# Mutating a minibinder against the UPF0102 protein Glo7428_4770

The starting design was a 72-residue minibinder modelled against Glo7428_4770, a UPF0102 protein from Cyanophyceae. All structures and binding effects here were computed, not measured.

Target sequence: MTNPPASYYPDIGVLGEDLVAQWLQLQGCKILHRRWRCRWGELDIVAQQEATTPFVTFVEVKTRSSGNWDEGGLLSLTPQKQAKLYRAATFYLTQYPDLSAYPCRFDVALVYCQRLNTHSPPPINKPAIFESLALQVRNTQFKLLLQDYIPAAFEFYSQF

Starting design: DRIERIVRAIYDLVKRVREILRRRADDDGIDLDEVEIIITLRLGGREYTFPFPVATTTPADVLEQVLAKLEQ

Computed backbone of the complex, before any changes:
Amino acid sequence: MTNPPASYYPDIGVLGEDLVAQWLQLQGCKILHRRWRCRWGELDIVAQQEATTPFVTFVEVKTRSSGNWDEGGLLSLTPQKQAKLYRAATFYLTQYPDLSAYPCRFDVALVYCQRLNTHSPPPINKPAIFESLALQVRNTQFKLLLQDYIPAAFEFYSQF
Amino acid sequence: DRIERIVRAIYDLVKRVREILRRRADDDGIDLDEVEIIITLRLGGREYTFPFPVATTTPADVLEQVLAKLEQ
């Protein structure tokens, strides 16, 4: 069995973002933009919660595999990355001024990618969150799971 | 409504996997007709699993499974 080409790994990351976007919509969010780019950075998902107290969230999607376990989670969200996300979000709001009056926050979605053909025990096969979404492609033997969702992973206003 | 959002979410994931695998089918010898996707939804304290053949699943197929499982 040959390893997938290098371009295959970007497709896995995009699929992880797709999983999170669909989960957000099931949670009552409206997806405003995906993979929004500017010269200061990228925003994976921009969503608006339409509940009683509406707000805008900028969701960073982190996808990990068994080879990248130690680089997942919040430990990879460095101050430098936070600063880039803050600058991109600030610029986003100048381009969509109707949204600037809403409270804003940064959320992190943790997506676990597991290849099922290894002998290693799966690290986690239950999500940390009560409502979640997963997909498995049986013949390619990989699984994506929305492992955890961390609201307000860092404060927006303290970067102002 | 809620059912429509669930059906759309599931079908969009199936379609996305189909697109990814179709790009690889000619190069890697993947028979798309033999690929199955399993979507797992945890909702309201329950877990639902939805198996679909990737190549042929339609939105109507998704709706049928969602109604059958969520209406129980």

The binder's first helix lay along a target helix, with I6, A9, L13, R16, V17 and I20 facing a surface that included target L15, D18, L19, Q22 and L26. The binder's first strand ran beside target residues 131–138, forming backbone hydrogen bonds through E36, I38, T40 and R42. Mutations always refer to the binder.

## 1. R5I and L43K

Helix residue R5 grazed target Q25 and L26, and strand residue L43 rested against target E131. Predicted binding by this variant trailed that of the running best, the starting design. The pose shifted, I5 only brushed Q25, and K43 found no steady partner. Either mutation could have been responsible.

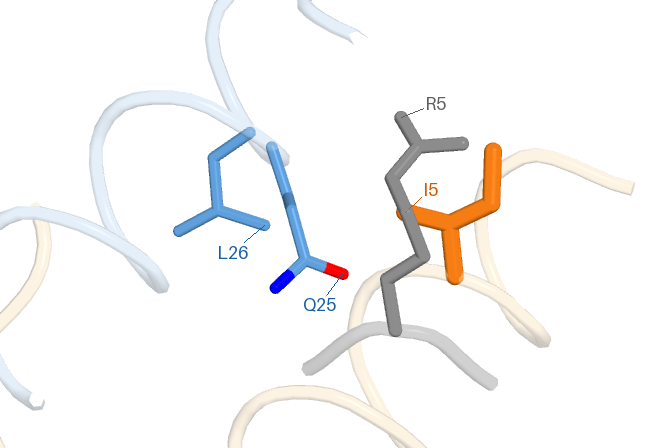
R5I beside target Q25 and L26, with the old side chain gray, the new one orange and target residues blue. In every panel, a dashed line is a polar contact in that particular model; only those that persist from model to model count as bonds in the text.

## 2. R16I and V17E

In the helix, R16 formed a salt bridge with target D18, and V17 contacted target L15 and V137. Relative to the running best, predicted affinity was lowered. E17 hydrogen-bonded to target Y9, but the salt bridge disappeared and binder L13 lost several contacts. Placing a carboxylate among nonpolar residues may have added to the cost.

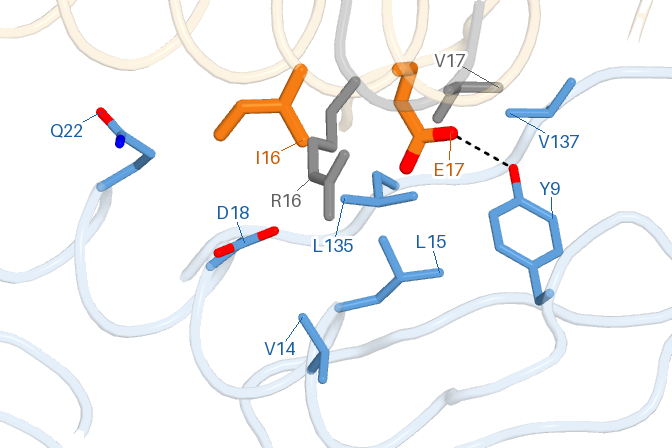
V17E and R16I with target Y9, L15, D18 and V137.

## 3. L13Q and I20L

Helix residue L13 touched target D18, L19, Q22, L133 and L135, while I20 met target D11 and L15. Predicted affinity decreased sharply, and no reliable pose emerged. A polar amide in L13's largely hydrophobic seat was a plausible cause, although I20L was not tested separately.

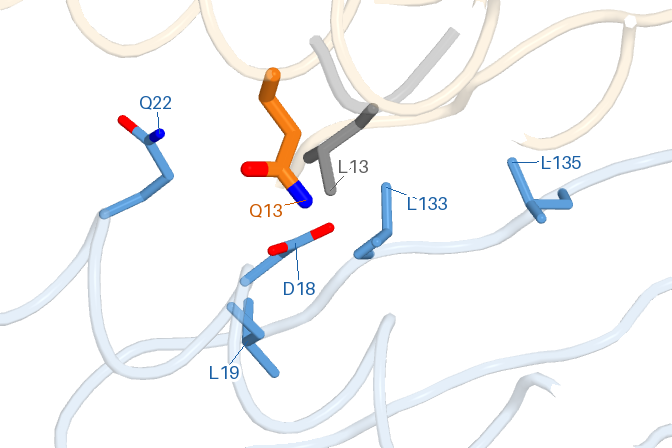
L13Q among target D18, L19, Q22, L133 and L135.

## 4. L13M and I38L

L13 spanned the target's helix and strand, and strand residue I38 lay against target Q136 and R138. The pair hindered binding in the model. L38 kept isoleucine's contacts, whereas M13 lost D18 and L133, suggesting that branched leucine filled this site better.

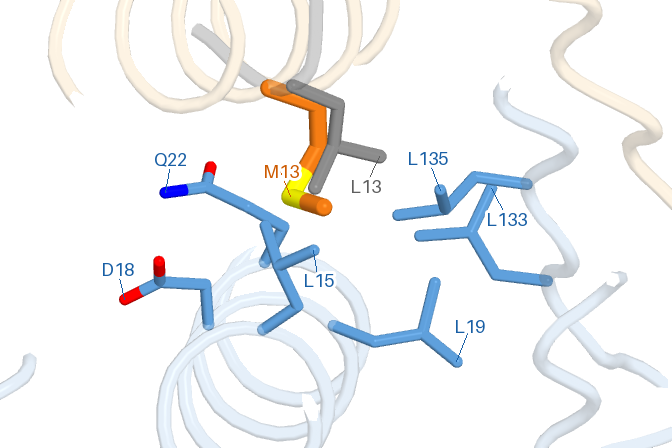
L13M with target D18, L19, Q22, L133 and L135.

## 5. L21A and I37H

Helix residue L21 brushed target V137, and strand residue I37 lightly touched target L135, Q136 and V137. Much weaker binding was computed, with no dependable pose. Such faint contacts did not explain the drop; both residues may have supported the binder's own core.

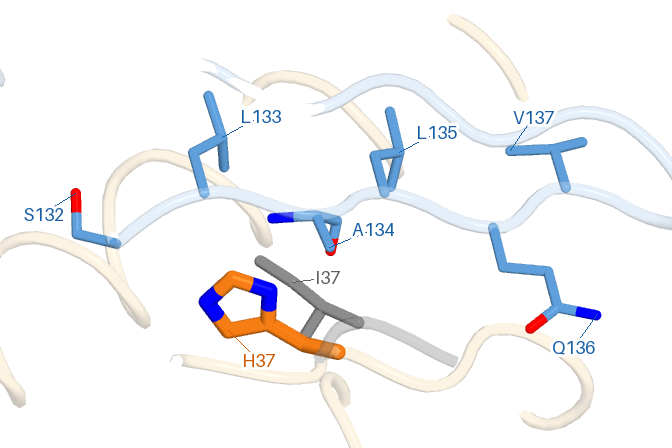
I37H beside target L135, Q136 and V137.

## 6. G44D

The backbone of loop residue G44 hydrogen-bonded to target E131. The mutation left an about equally good predicted binder and was not kept. D44 put a negative charge near E131, a repulsion perhaps softened by solvent.

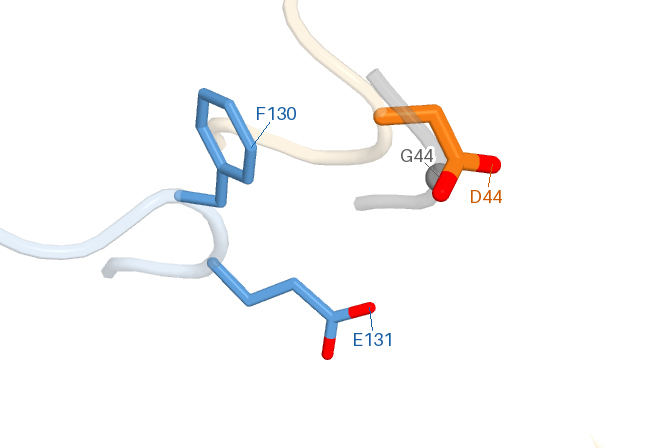
G44D near target F130 and E131.

## 7. I38H

I38 paired with the backbone of target Q136 and lay against Q136 and R138. Predicted binding resembled that of the running best, which stayed in place. H38 retained the backbone bond and the R138 contact, although binder E36 lost its salt bridge. The backbone seemed to matter more here than the side chain.

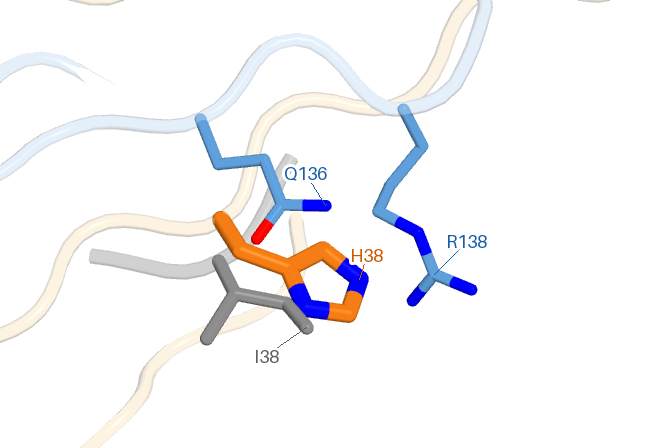
I38H with target Q136 and R138.

## 8. I37K

I37 sat at the fringe of target L135, Q136 and V137. Against the running best, modelled affinity was greatly lowered. K37 skimmed only Q136 and V137, and binder L13 and I39 both lost target L135. The charge probably disturbed hydrophobic packing around it.

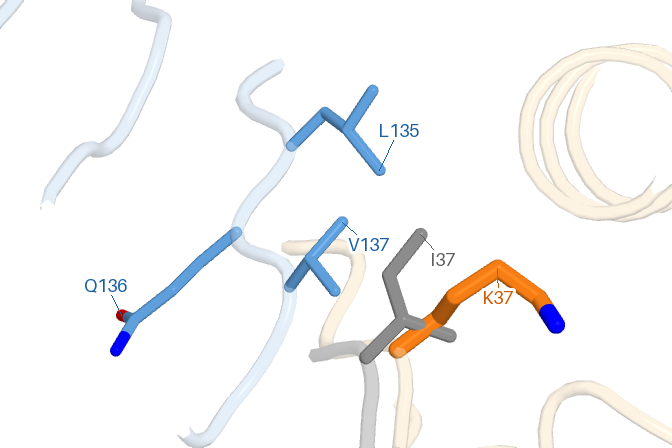
I37K alongside target L135, Q136 and V137.

## 9. A9R and I39K

Helix residue A9 nestled against target Q22 and L26, and strand residue I39 against target L135. Predicted affinity fell steeply, and the complex could not be modelled with confidence. Either long, charged side chain might have been hard to accommodate.

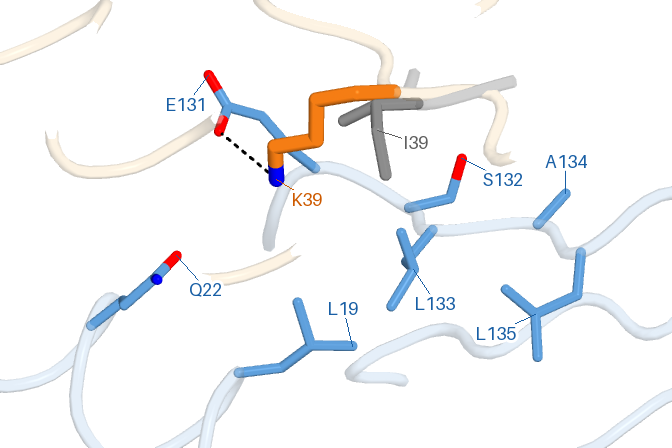
I39K with target L19, Q22, L133 and L135.

## 10. I6L and T40K

Helix residue I6 contacted target L26, and T40 paired with the backbone of target A134. Together the mutations severely hindered predicted binding, leaving no trustworthy pose. The contacts offered no clear explanation, though both mutations removed β-branching, which generally favors strands such as the one holding T40.

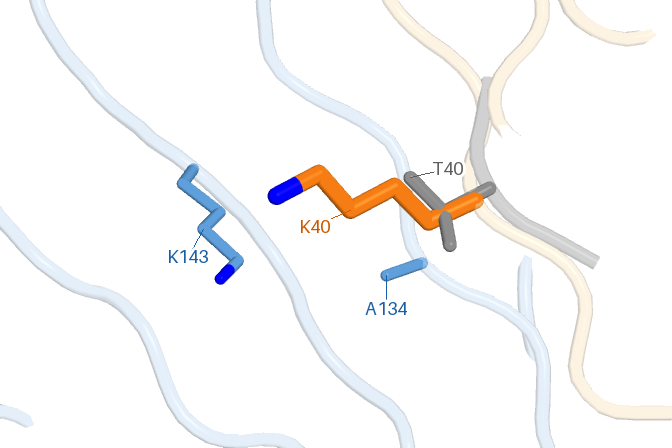
T40K with target A134 and K143.

## 11. E36Y

Strand residue E36 held target R138 through a backbone hydrogen bond, packing and a salt bridge. Far weaker binding was computed, without a settled pose. Tyrosine removed the complementary charge, but variant 7 had tolerated losing that salt bridge, so the ring's bulk may also have mattered.

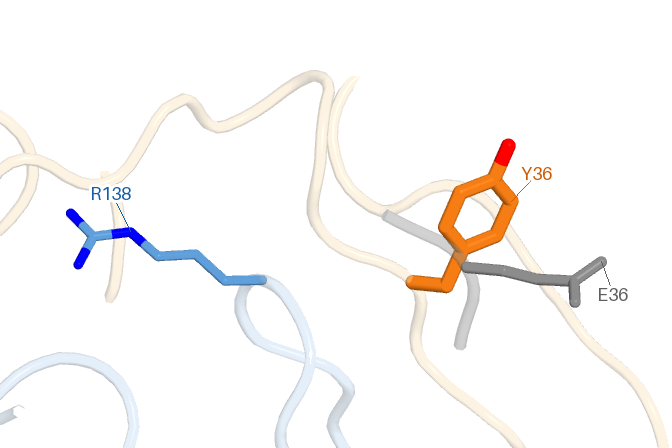
E36Y beside target R138.

## 12. A9I and I37F

A9 met target Q22 and L26, while I37 only skirted the target strand. These mutations left a weaker predicted binder. I9 added target Q25 and F37 pressed against target L135 and V137, but binder L13 and I39 lost L135. The larger side chains may have crowded out existing contacts.

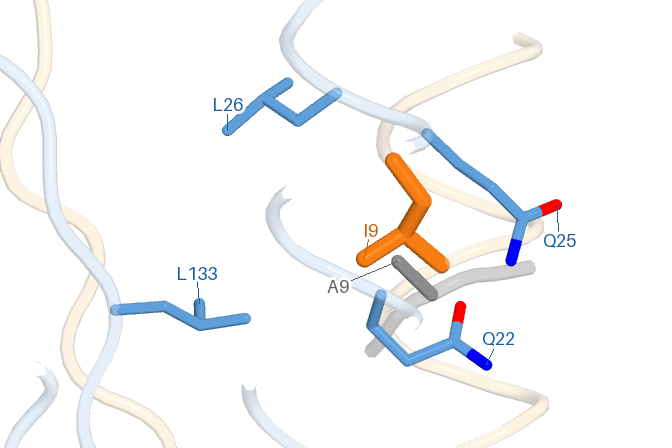
A9I with target Q22, Q25 and L26.

## 13. E34H and L43F

Loop residue E34 grazed target N139, and L43 leaned on target E131. Predicted binding was similar to that of the running best, so neither mutation was kept. H34 gained a backbone hydrogen bond with N139, and F43 still lay against E131. Both ends of the strand appeared to have room for rings.

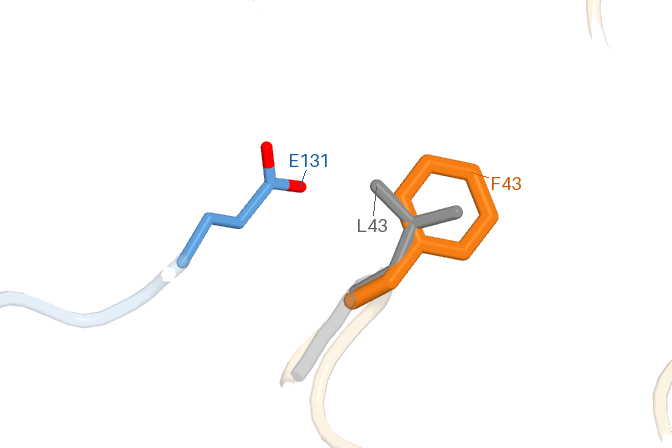
L43F beside target E131.

## 14. A9F

A9's methyl group fitted against target Q22 and L26. Relative to the running best, predicted affinity was drastically lowered, and no credible pose was found. The closely apposed helices probably left no room for phenylalanine, consistent with the losses in variants carrying R9 or I9.

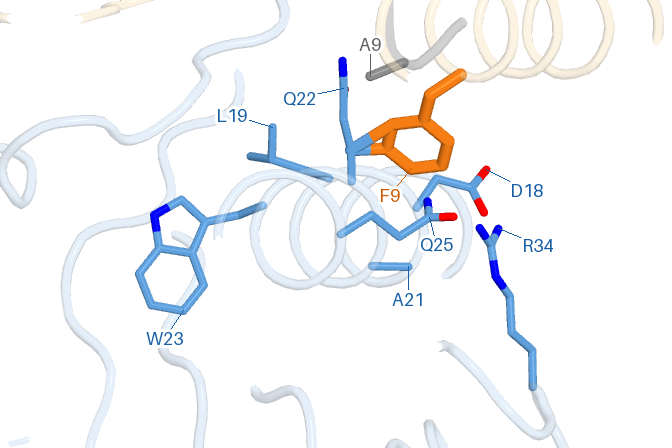
A9F near target L19, Q22, W23 and Q25.

## 15. D12Q and R42L

Helix residue D12 just reached target Q22. Strand residue R42 contacted target P127 and S132 and paired with the S132 backbone. Predicted affinity increased, making this variant the running best. Q12 settled against Q22, L42 kept arginine's contacts, and binder R24 gained a salt bridge with target D11. Glutamine's longer, neutral side chain or leucine's nonpolar fit beside proline could have helped; neither was tested alone.

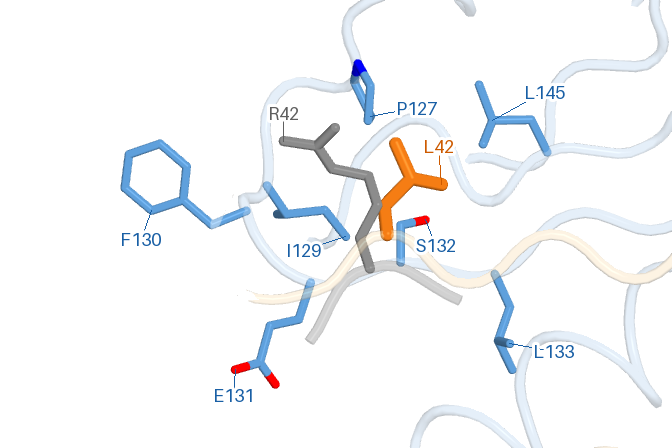
R42L with target P127, S132, L133 and L145.

## 16. I39Y

In the new running best, I39 still contacted target L135. Tyrosine strongly hindered binding in the model. Y39 hydrogen-bonded to target Q22 and E131, but the pose shifted, and binder Q12, L13 and V17 each lost a contact. The ring was probably too large for the original arrangement.

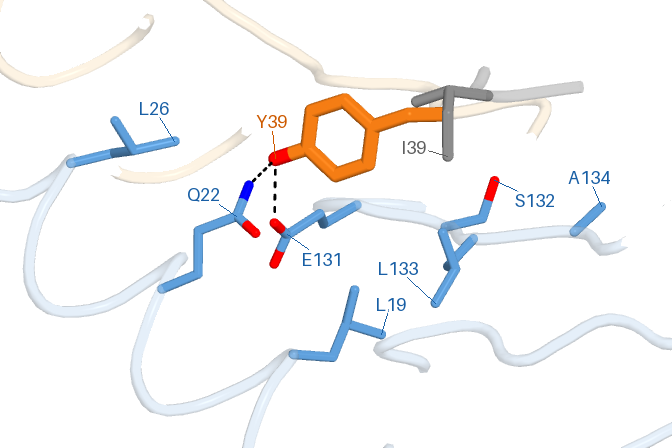
I39Y among target L19, Q22, E131 and L133.

## 17. R16H and R24F

Helix residues R16 and R24 formed salt bridges with target D18 and D11, respectively. Much weaker binding was computed, and the pose became uncertain. Removing both positive charges opposite this acidic stretch was a likely cause, though their shares could not be separated.

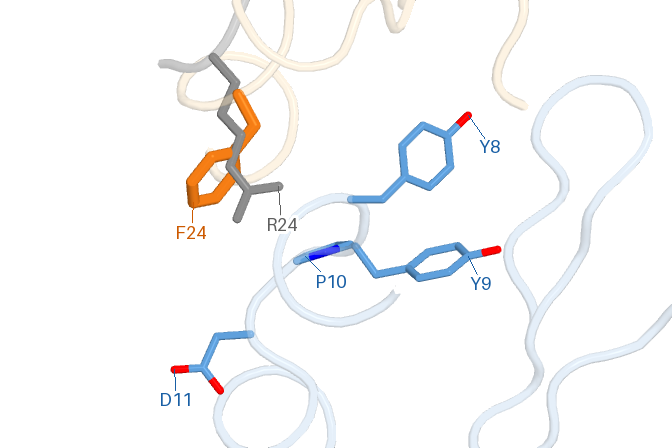
R24F near target Y8, Y9, P10 and D11.

## 18. R5H

R5 made glancing contact with target Q25 and L26. Histidine left a comparable predicted binder and was not carried forward. H5 still brushed L26, while binder I6 lost it. This position seemed peripheral.

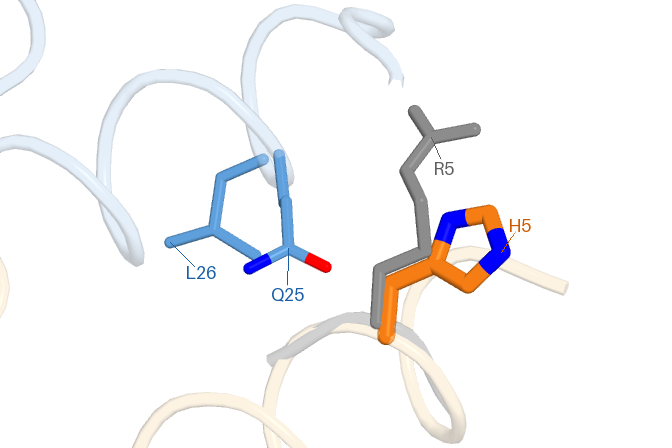
R5H beside target Q25 and L26.

## 19. L43R

L43 lay against target E131 without complementing its charge. Predicted binding by this variant surpassed that of the running best, and it was kept. R43 formed a salt bridge with E131 and also contacted target F130. Lysine had found no partner here in variant 1, on an earlier background and alongside R5I, so arginine's reach and broad guanidinium group may have mattered as well as its charge.

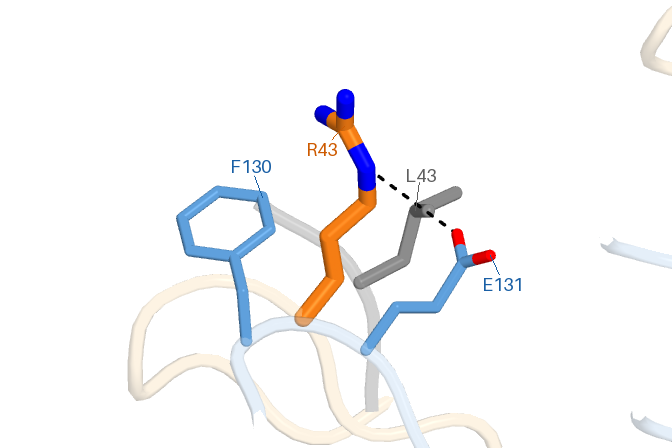
L43R with target F130 and E131.

## The final design

Variant 19, carrying D12Q, R42L and L43R, was the best overall. Its interface was modelled with confidence, and its predicted binding was far better than the starting design's.

Final design: DRIERIVRAIYQLVKRVREILRRRADDDGIDLDEVEIIITLLRGGREYTFPFPVATTTPADVLEQVLAKLEQ

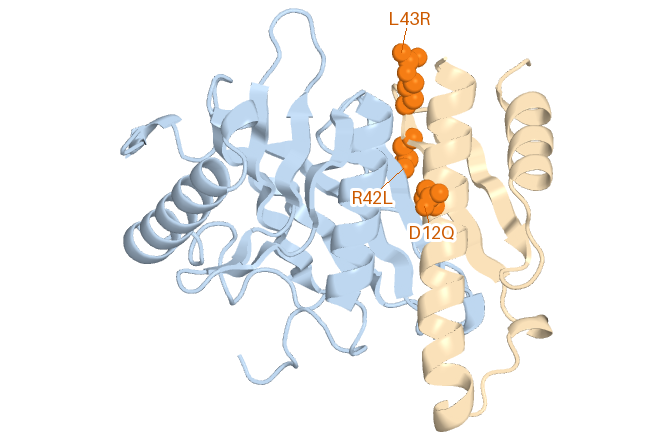
The final complex, with the target pale blue, the binder pale orange and side chains that differ from the start as orange spheres.

## What this target wants

The predictions favored a helix and a backbone-paired strand sharing a hydrophobic patch around target L15, L19, L133, L135 and V137. The best design covered it with aliphatic L13, V17, I20, I37, I39 and L41, and kept a small alanine at position 9, facing target Q22.

Around that patch, the predictions favored complementary charges: binder R16 with target D18, R24 with D11, E36 with R138, and R43 with E131. Binder Q12 and L42 were favored as a pair, while positions 5, 38 and 44 tolerated the single substitutions tried.

The modelled results argued against bulk at binder positions 9, 36 and 39, and against charge at 37. Paired mutations also cautioned against polar residues at 13 and 17, and against removing the helix's salt bridges. New contacts did not improve predicted binding when they displaced the central packing.